The target is a peptidylprolyl isomerase from Solanum, possibly a single domain of it: MSVMINNSILWVWNLNSVTEDEDIYTIFSRFEIVIFAQIIRDLETWDSHCYGFIEFEDNEACELAYFNMYNAIIDDRRIHVSFSHETILNIQQDNNQHE

The starting binder is a nanobody of 125 residues: QVQLVESGGGSVQAGGSLRLSCAASGQTSSIKMMGWFRQAPGKEREGVAALSTGFPYAYYADSVKGRFTVSLDNAKNTVYLQMNSLKPEDTALYYCAAMVGSGSAYRQNIKNIYWGQGTQVTVSA

The site spans a target helix (D21, E22, Y25), strands (I35 to I39, F53) and loops (V18, E20, I40, R41, L43 to W46). The binder's CDR2 lies against the strands, while its framework, CDR1 and CDR3 gather around target W46. Residues are numbered sequentially along each chain, not by an antibody scheme. All structures and binding outcomes here are computed predictions, not measurements.

## Variant 1: Y59F

Binder Y59, in CDR2, hydrogen-bonds to target Q38 and the backbone of I39 and R41, and rests against R41. Removing its hydroxyl is expected to make little difference, so the starting design remains the current lead. F59 lies against Q38 and I40, and binder M33 gains contact with R41. This new packing may offset the lost hydrogen bonds.

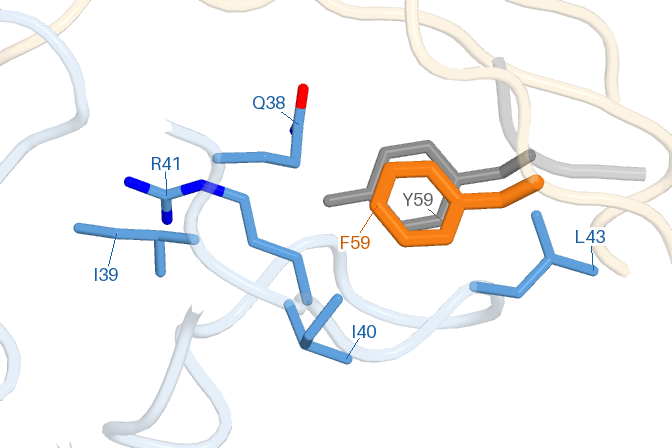
Y59F near target Q38, I39, I40 and R41, with the old side chain gray, the new one orange and target residues blue. Only one of the repeated predictions is pictured each time, with dashes for its possible hydrogen bonds; the text counts only contacts that most of the models share.

## Variant 2: G35P

Binder G35, in CDR1, only grazes target W46. Proline here is expected to hurt badly and is dropped. No reliable complex emerges, so there are no contacts to inspect. Proline restricts the backbone and lacks an amide hydrogen, which could disturb the nanobody's fold.

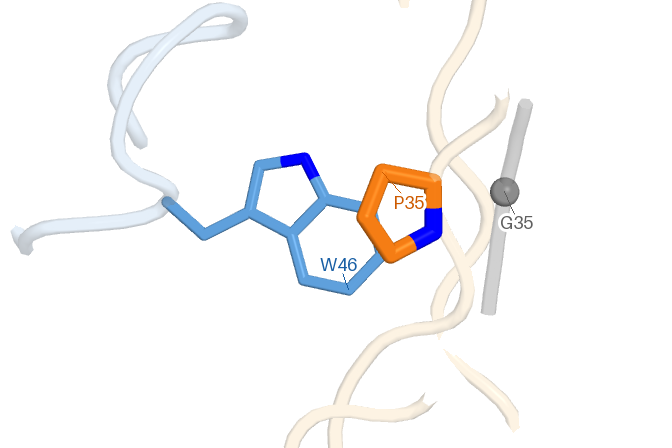
G35P beside target W46, overlaid on the earlier design's pose.

## Variant 3: A58T

Binder A58, in CDR2, has no consistent contact with the target. The swap to threonine is expected to help, and this variant becomes the current lead. T58 merely brushes target N95, but its neighbor Y57 now reaches target I40. Threonine favors an extended backbone and may position the adjacent rings better.

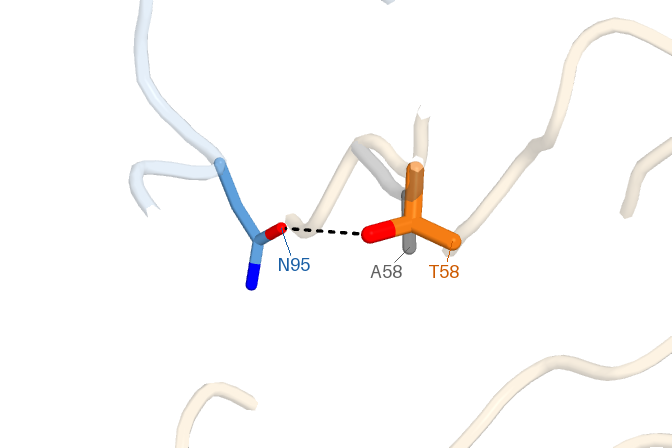
A58T beside target N95.

## Variant 4: K111F

Binder K111, in CDR3, lies against target W46 and forms a salt bridge with D47. Phenylalanine is expected to hurt greatly, and lysine stays. F111 sits against target E20 instead. In this design, the likely cost is trading a charge pair for a nonpolar ring beside an acid.

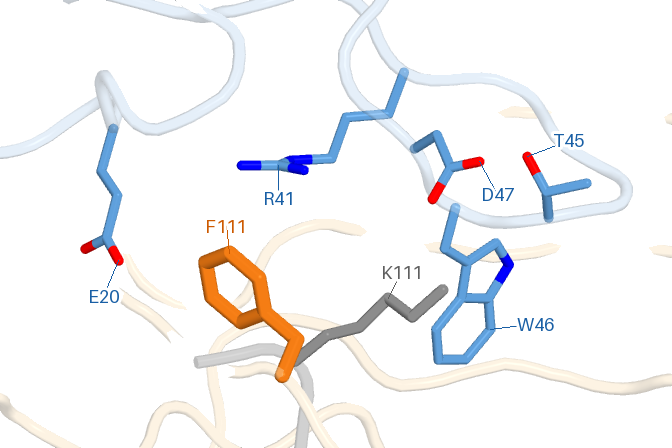
K111F with target E20, W46 and D47.

## Variant 5: M99R

Binder M99, in CDR3, packs against target R41 and W46. Arginine is expected to help, and it joins T58 in the current lead. R99 preserves that packing and adds a salt bridge to target E20. Its long stem can stand in for methionine, while the new charge pair apparently outweighs repulsion from nearby R41.

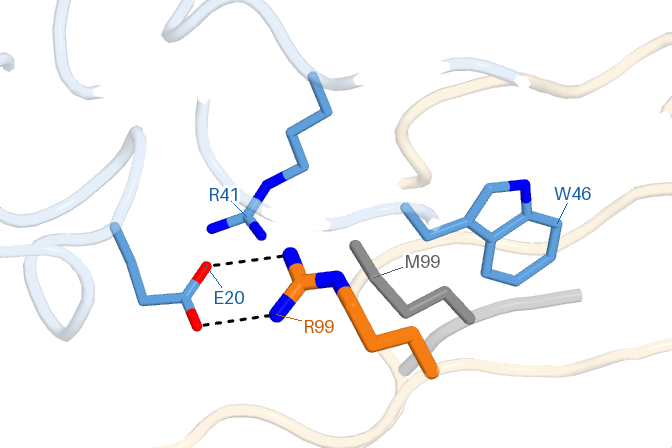
M99R among target E20, R41 and W46.

## Variant 6: G54L + P56G + Y57F + K111R

In CDR2, binder Y57 contacts target Q38, I40 and F53, while G54 and P56 hold no lasting contact. By now, neither does K111 in CDR3. Together the swaps are expected to help, and all four are carried forward.

L54 meets target D21, and F57 adds F36 to tyrosine's partners. Binder F55 gains target I35, and Y59 picks up a hydrogen bond to Q38. G56 and R111 stay clear of the target. Broader CDR2 packing is a plausible explanation, though no single swap can be credited.

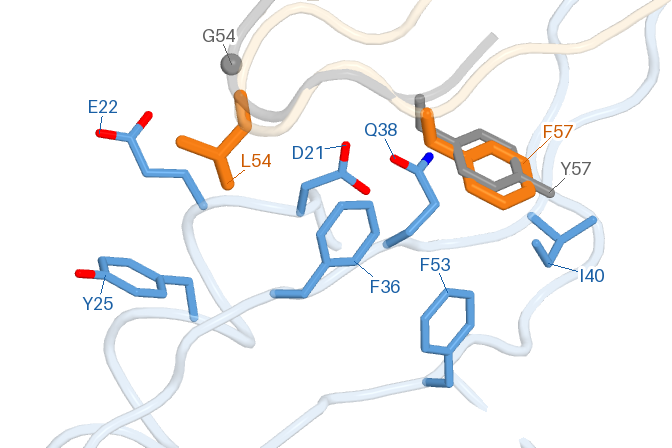
Y57F and G54L with target D21, F36, Q38, I40 and F53.

## Variant 7: G35L + Y59F + R99K + A105T

Binder G35 skims target W46, Y59 hydrogen-bonds along the Q38 to R41 stretch, and R99 pairs with E20 while packing against R41 and W46. A105, in CDR3, has no regular partner. The combination is expected to hurt severely and is discarded. Its binding position is uncertain. Y59F was tolerated in an earlier background, so crowding by L35 or the shorter reach of K99 may matter more, but neither is isolated.

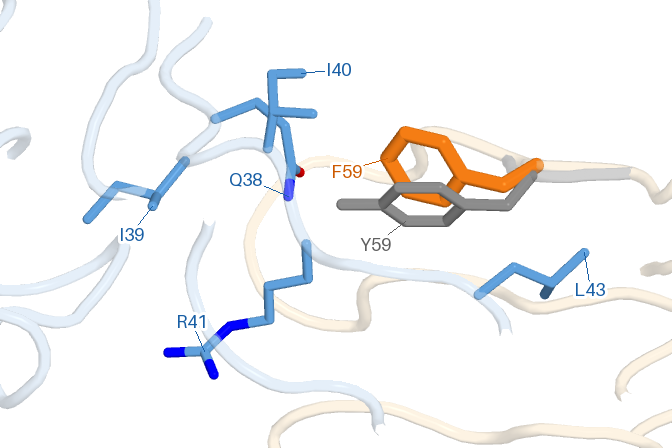
Y59F near target Q38, I39 and R41, overlaid on the earlier design's pose.

## Variant 8: R111H

Binder R111 makes no persistent contact with the target. Histidine is expected to leave binding essentially unchanged, and the current lead keeps arginine. H111 has no partner either. This CDR3 position seems to matter less than when lysine paired with target D47, before R99 arrived.

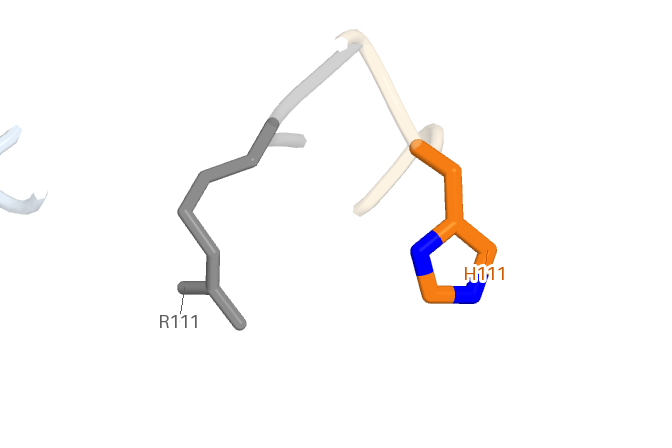
R111H, with no target residue near enough to draw.

## Variant 9: S52G

Binder S52, in CDR2, hydrogen-bonds to target Q38. Little change is expected from glycine, and the swap is not adopted. G52 loses touch with the target, suggesting that this hydrogen bond contributes little, perhaps because binder F57 and Y59 also engage Q38.

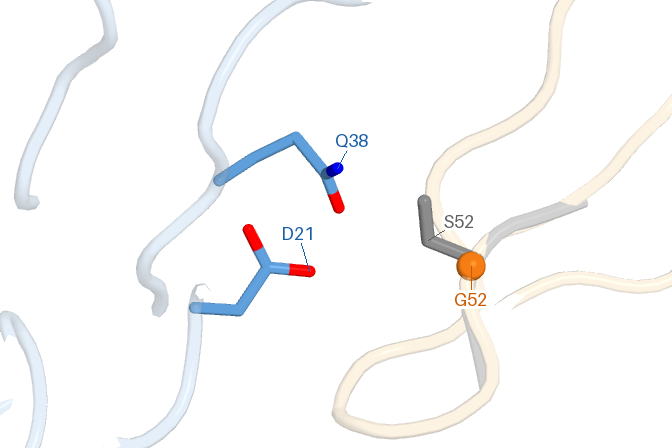
S52G near target D21 and Q38.

## Variant 10: Y59H

Binder Y59 hydrogen-bonds to target Q38 and the I39 and R41 backbone, with its ring against R41. Histidine is expected to hurt, so tyrosine stays. H59 touches target L43 instead, while binder S52 loses its bond to Q38 and F57 loses I40. Phenylalanine also gave up the hydrogen bonds, yet was tolerated. The smaller, more polar histidine probably cannot supply the same compensating packing.

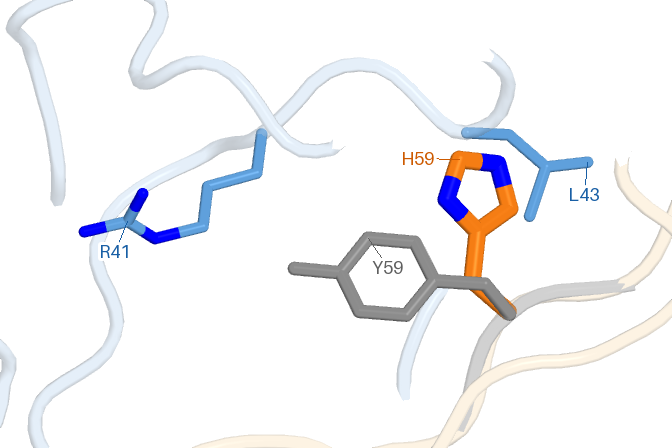
Y59H with target R41 and L43.

## Variant 11: R99G

Binder R99 pairs with target E20 and lies along R41 and W46. Removing the side chain is expected to hurt, and the current lead stands. G99 scarcely reaches W46. A new hydrogen bond from binder S52 to target D21 apparently cannot replace both the salt bridge and the packing.

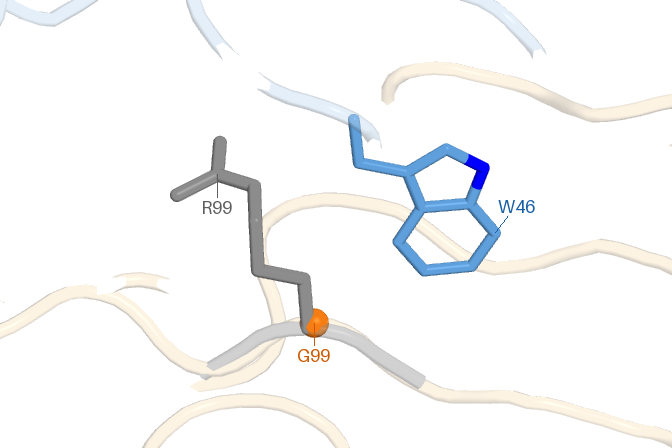
R99G beside target W46.

## Variant 12: T58P + Y106S + Q108N + N109R

Of these binder residues, only Q108 in CDR3 touches the target, lightly, at V18. The set is expected to hurt and is not kept.

R109 now rests on V18 and S106 grazes target D76, while P58 and N108 lack partners. CDR2 contacts also shift. Binder S52 switches from target Q38 to D21, L54 gains Y25, and F57 forms a backbone hydrogen bond with Q38, but F55 loses I35 and A37. Proline may distort CDR2, although the four swaps cannot be separated.

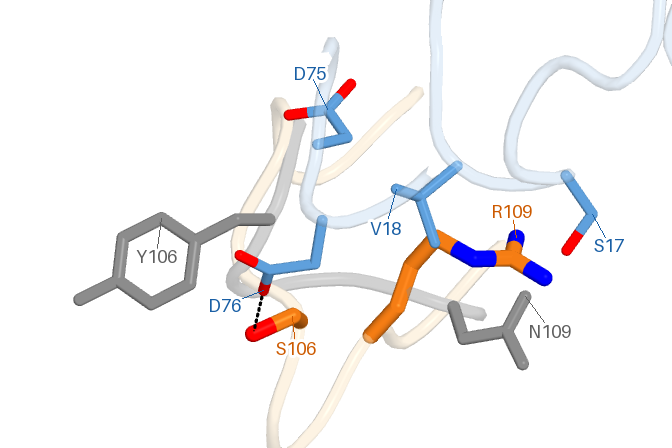
N109R and Y106S near target V18 and D76.

## Variant 13: F57K

Binder F57 covers target F36, Q38, I40 and F53. With lysine, the swap is expected to hurt substantially, and it is rejected. K57 keeps only F36 and Q38. Binder S52 also loses its bond to Q38, and Y59 its bonds to the target backbone. A flexible, charged chain probably cannot cover this largely hydrophobic patch as tyrosine or phenylalanine does.

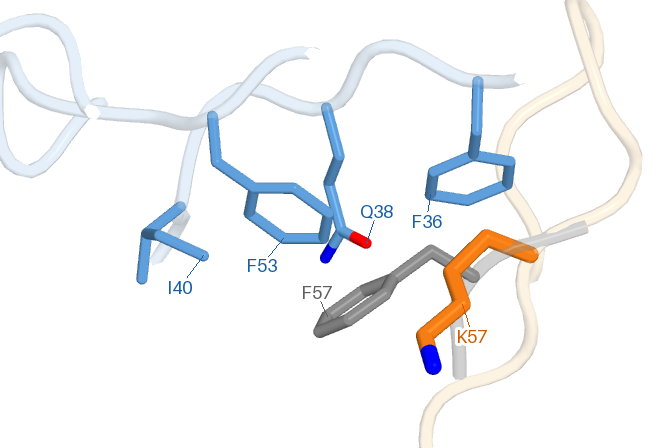
F57K against target F36, Q38, I40 and F53.

## Variant 14: L54W + F55W + R99E + Q108E

Binder L54 touches target D21, and F55 lies on Y25, I35, F36 and A37. R99 engages E20, R41 and W46, while Q108 brushes V18. These swaps are expected to hurt markedly, and none is retained.

W54 moves to target E22. W55 keeps most of the packing and hydrogen-bonds to the A37 backbone. E99 retains only W46, E108 has no partner, and binder Y59 loses its bond to Q38. Placing an acid near target E20 is a likely liability, though the bulkier rings may contribute.

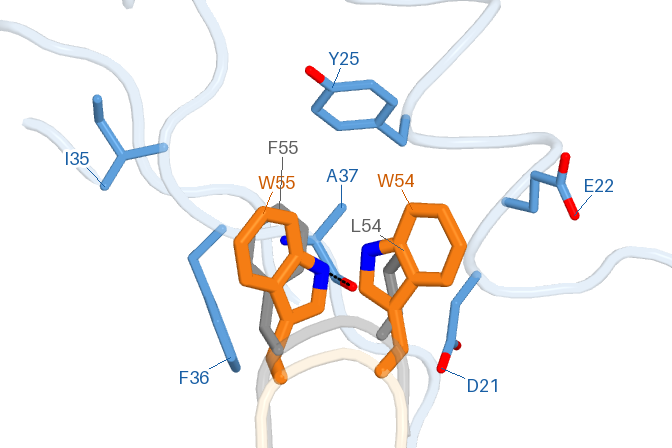
F55W and L54W with target D21, E22, Y25, I35, F36 and A37.

## Variant 15: L54R + A98S + N109V + I113Q

Binder L54 contacts target D21. In CDR3, I113 packs against target W46, A98 just reaches it, and N109 has no stable contact. This group is expected to hurt heavily and is set aside. The prediction settles on no dependable arrangement, leaving the cause unresolved. Making the surroundings of W46 more polar is one possibility.

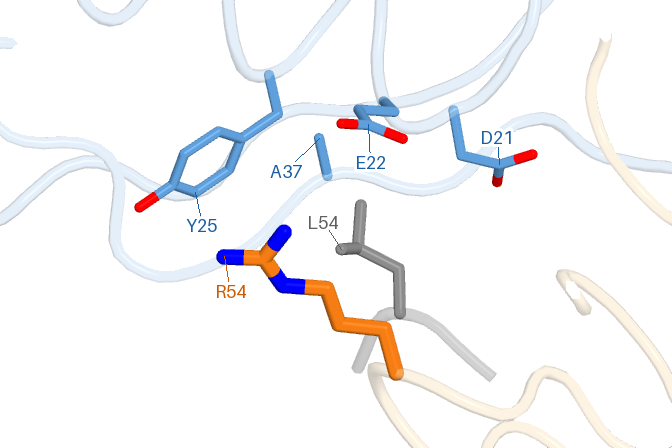
L54R near target D21, E22, Y25 and A37.

## Variant 16: R99W

Binder R99 runs past target R41 and W46 to pair with E20. Tryptophan is expected to hurt sharply, so arginine remains. The complex cannot be modelled with confidence. Lost charge alone seems insufficient, since methionine and glycine both allowed a defined interface. The rigid indole may be too broad for this space.

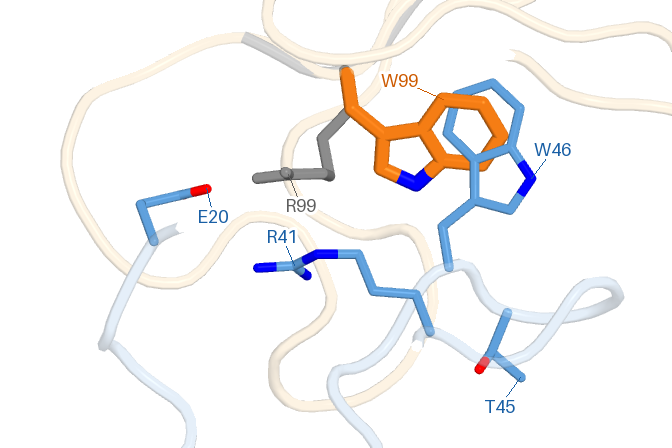
R99W near target E20, R41 and W46, overlaid on the earlier design's pose.

## Variant 17: F55K

Binder F55, in CDR2, sits on target Y25, I35, F36 and A37. Lysine is expected to hurt a great deal and is not taken forward. K55 keeps no steady hold on the target, binder F57 loses I40 and F53, and S52 loses its bond to Q38. The ring probably both covers a nonpolar patch and steadies the neighboring CDR2 contacts.

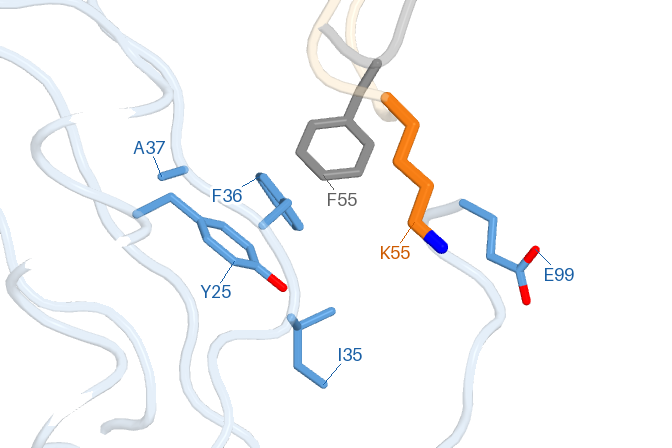
F55K with target Y25, I35, F36 and A37.

## What the target wants

The best design overall is variant 6, carrying G54L + P56G + Y57F + A58T + M99R + K111R. It has a confidently modelled interface and is predicted to bind far better than the start: QVQLVESGGGSVQAGGSLRLSCAASGQTSSIKMMGWFRQAPGKEREGVAALSTLFGFTYYADSVKGRFTVSLDNAKNTVYLQMNSLKPEDTALYYCAARVGSGSAYRQNIRNIYWGQGTQVTVSA

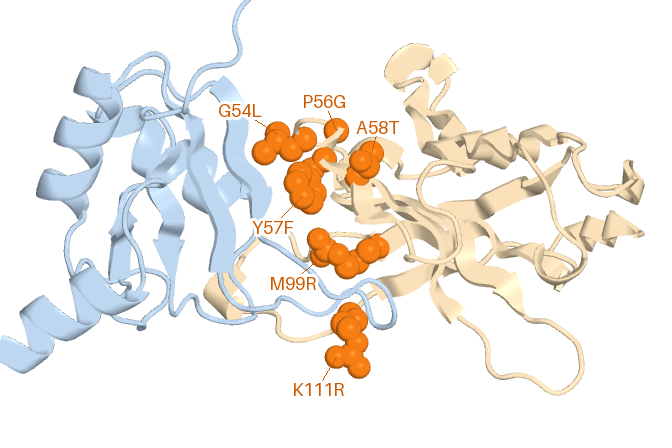
The final complex, with the target pale blue, the binder pale orange and side chains that differ from the start as orange spheres.

The predictions favor aromatic rings at binder positions 55 and 57, covering the target surface formed by Y25, I35, F36, I40 and F53. Position 59 suits tyrosine, or phenylalanine in the starting background, better than histidine. Threonine is favored over alanine at 58, probably indirectly, while L54 is supported only as part of a group.

At binder position 99, the preference is for a long, slender, positive side chain that packs along target R41 and W46 and reaches E20. Binder M33, F37, A50, A97 and I113 also surround W46, K32 pairs with target E22, and the G47 backbone bonds to target E44, though none was tested alone. Position 52 tolerates glycine, and 111 tolerates histidine in the final design.

The predictions argue against lysine at 55 or 57, glycine or tryptophan at 99, proline at 35, and phenylalanine at 111 where it displaces a salt bridge.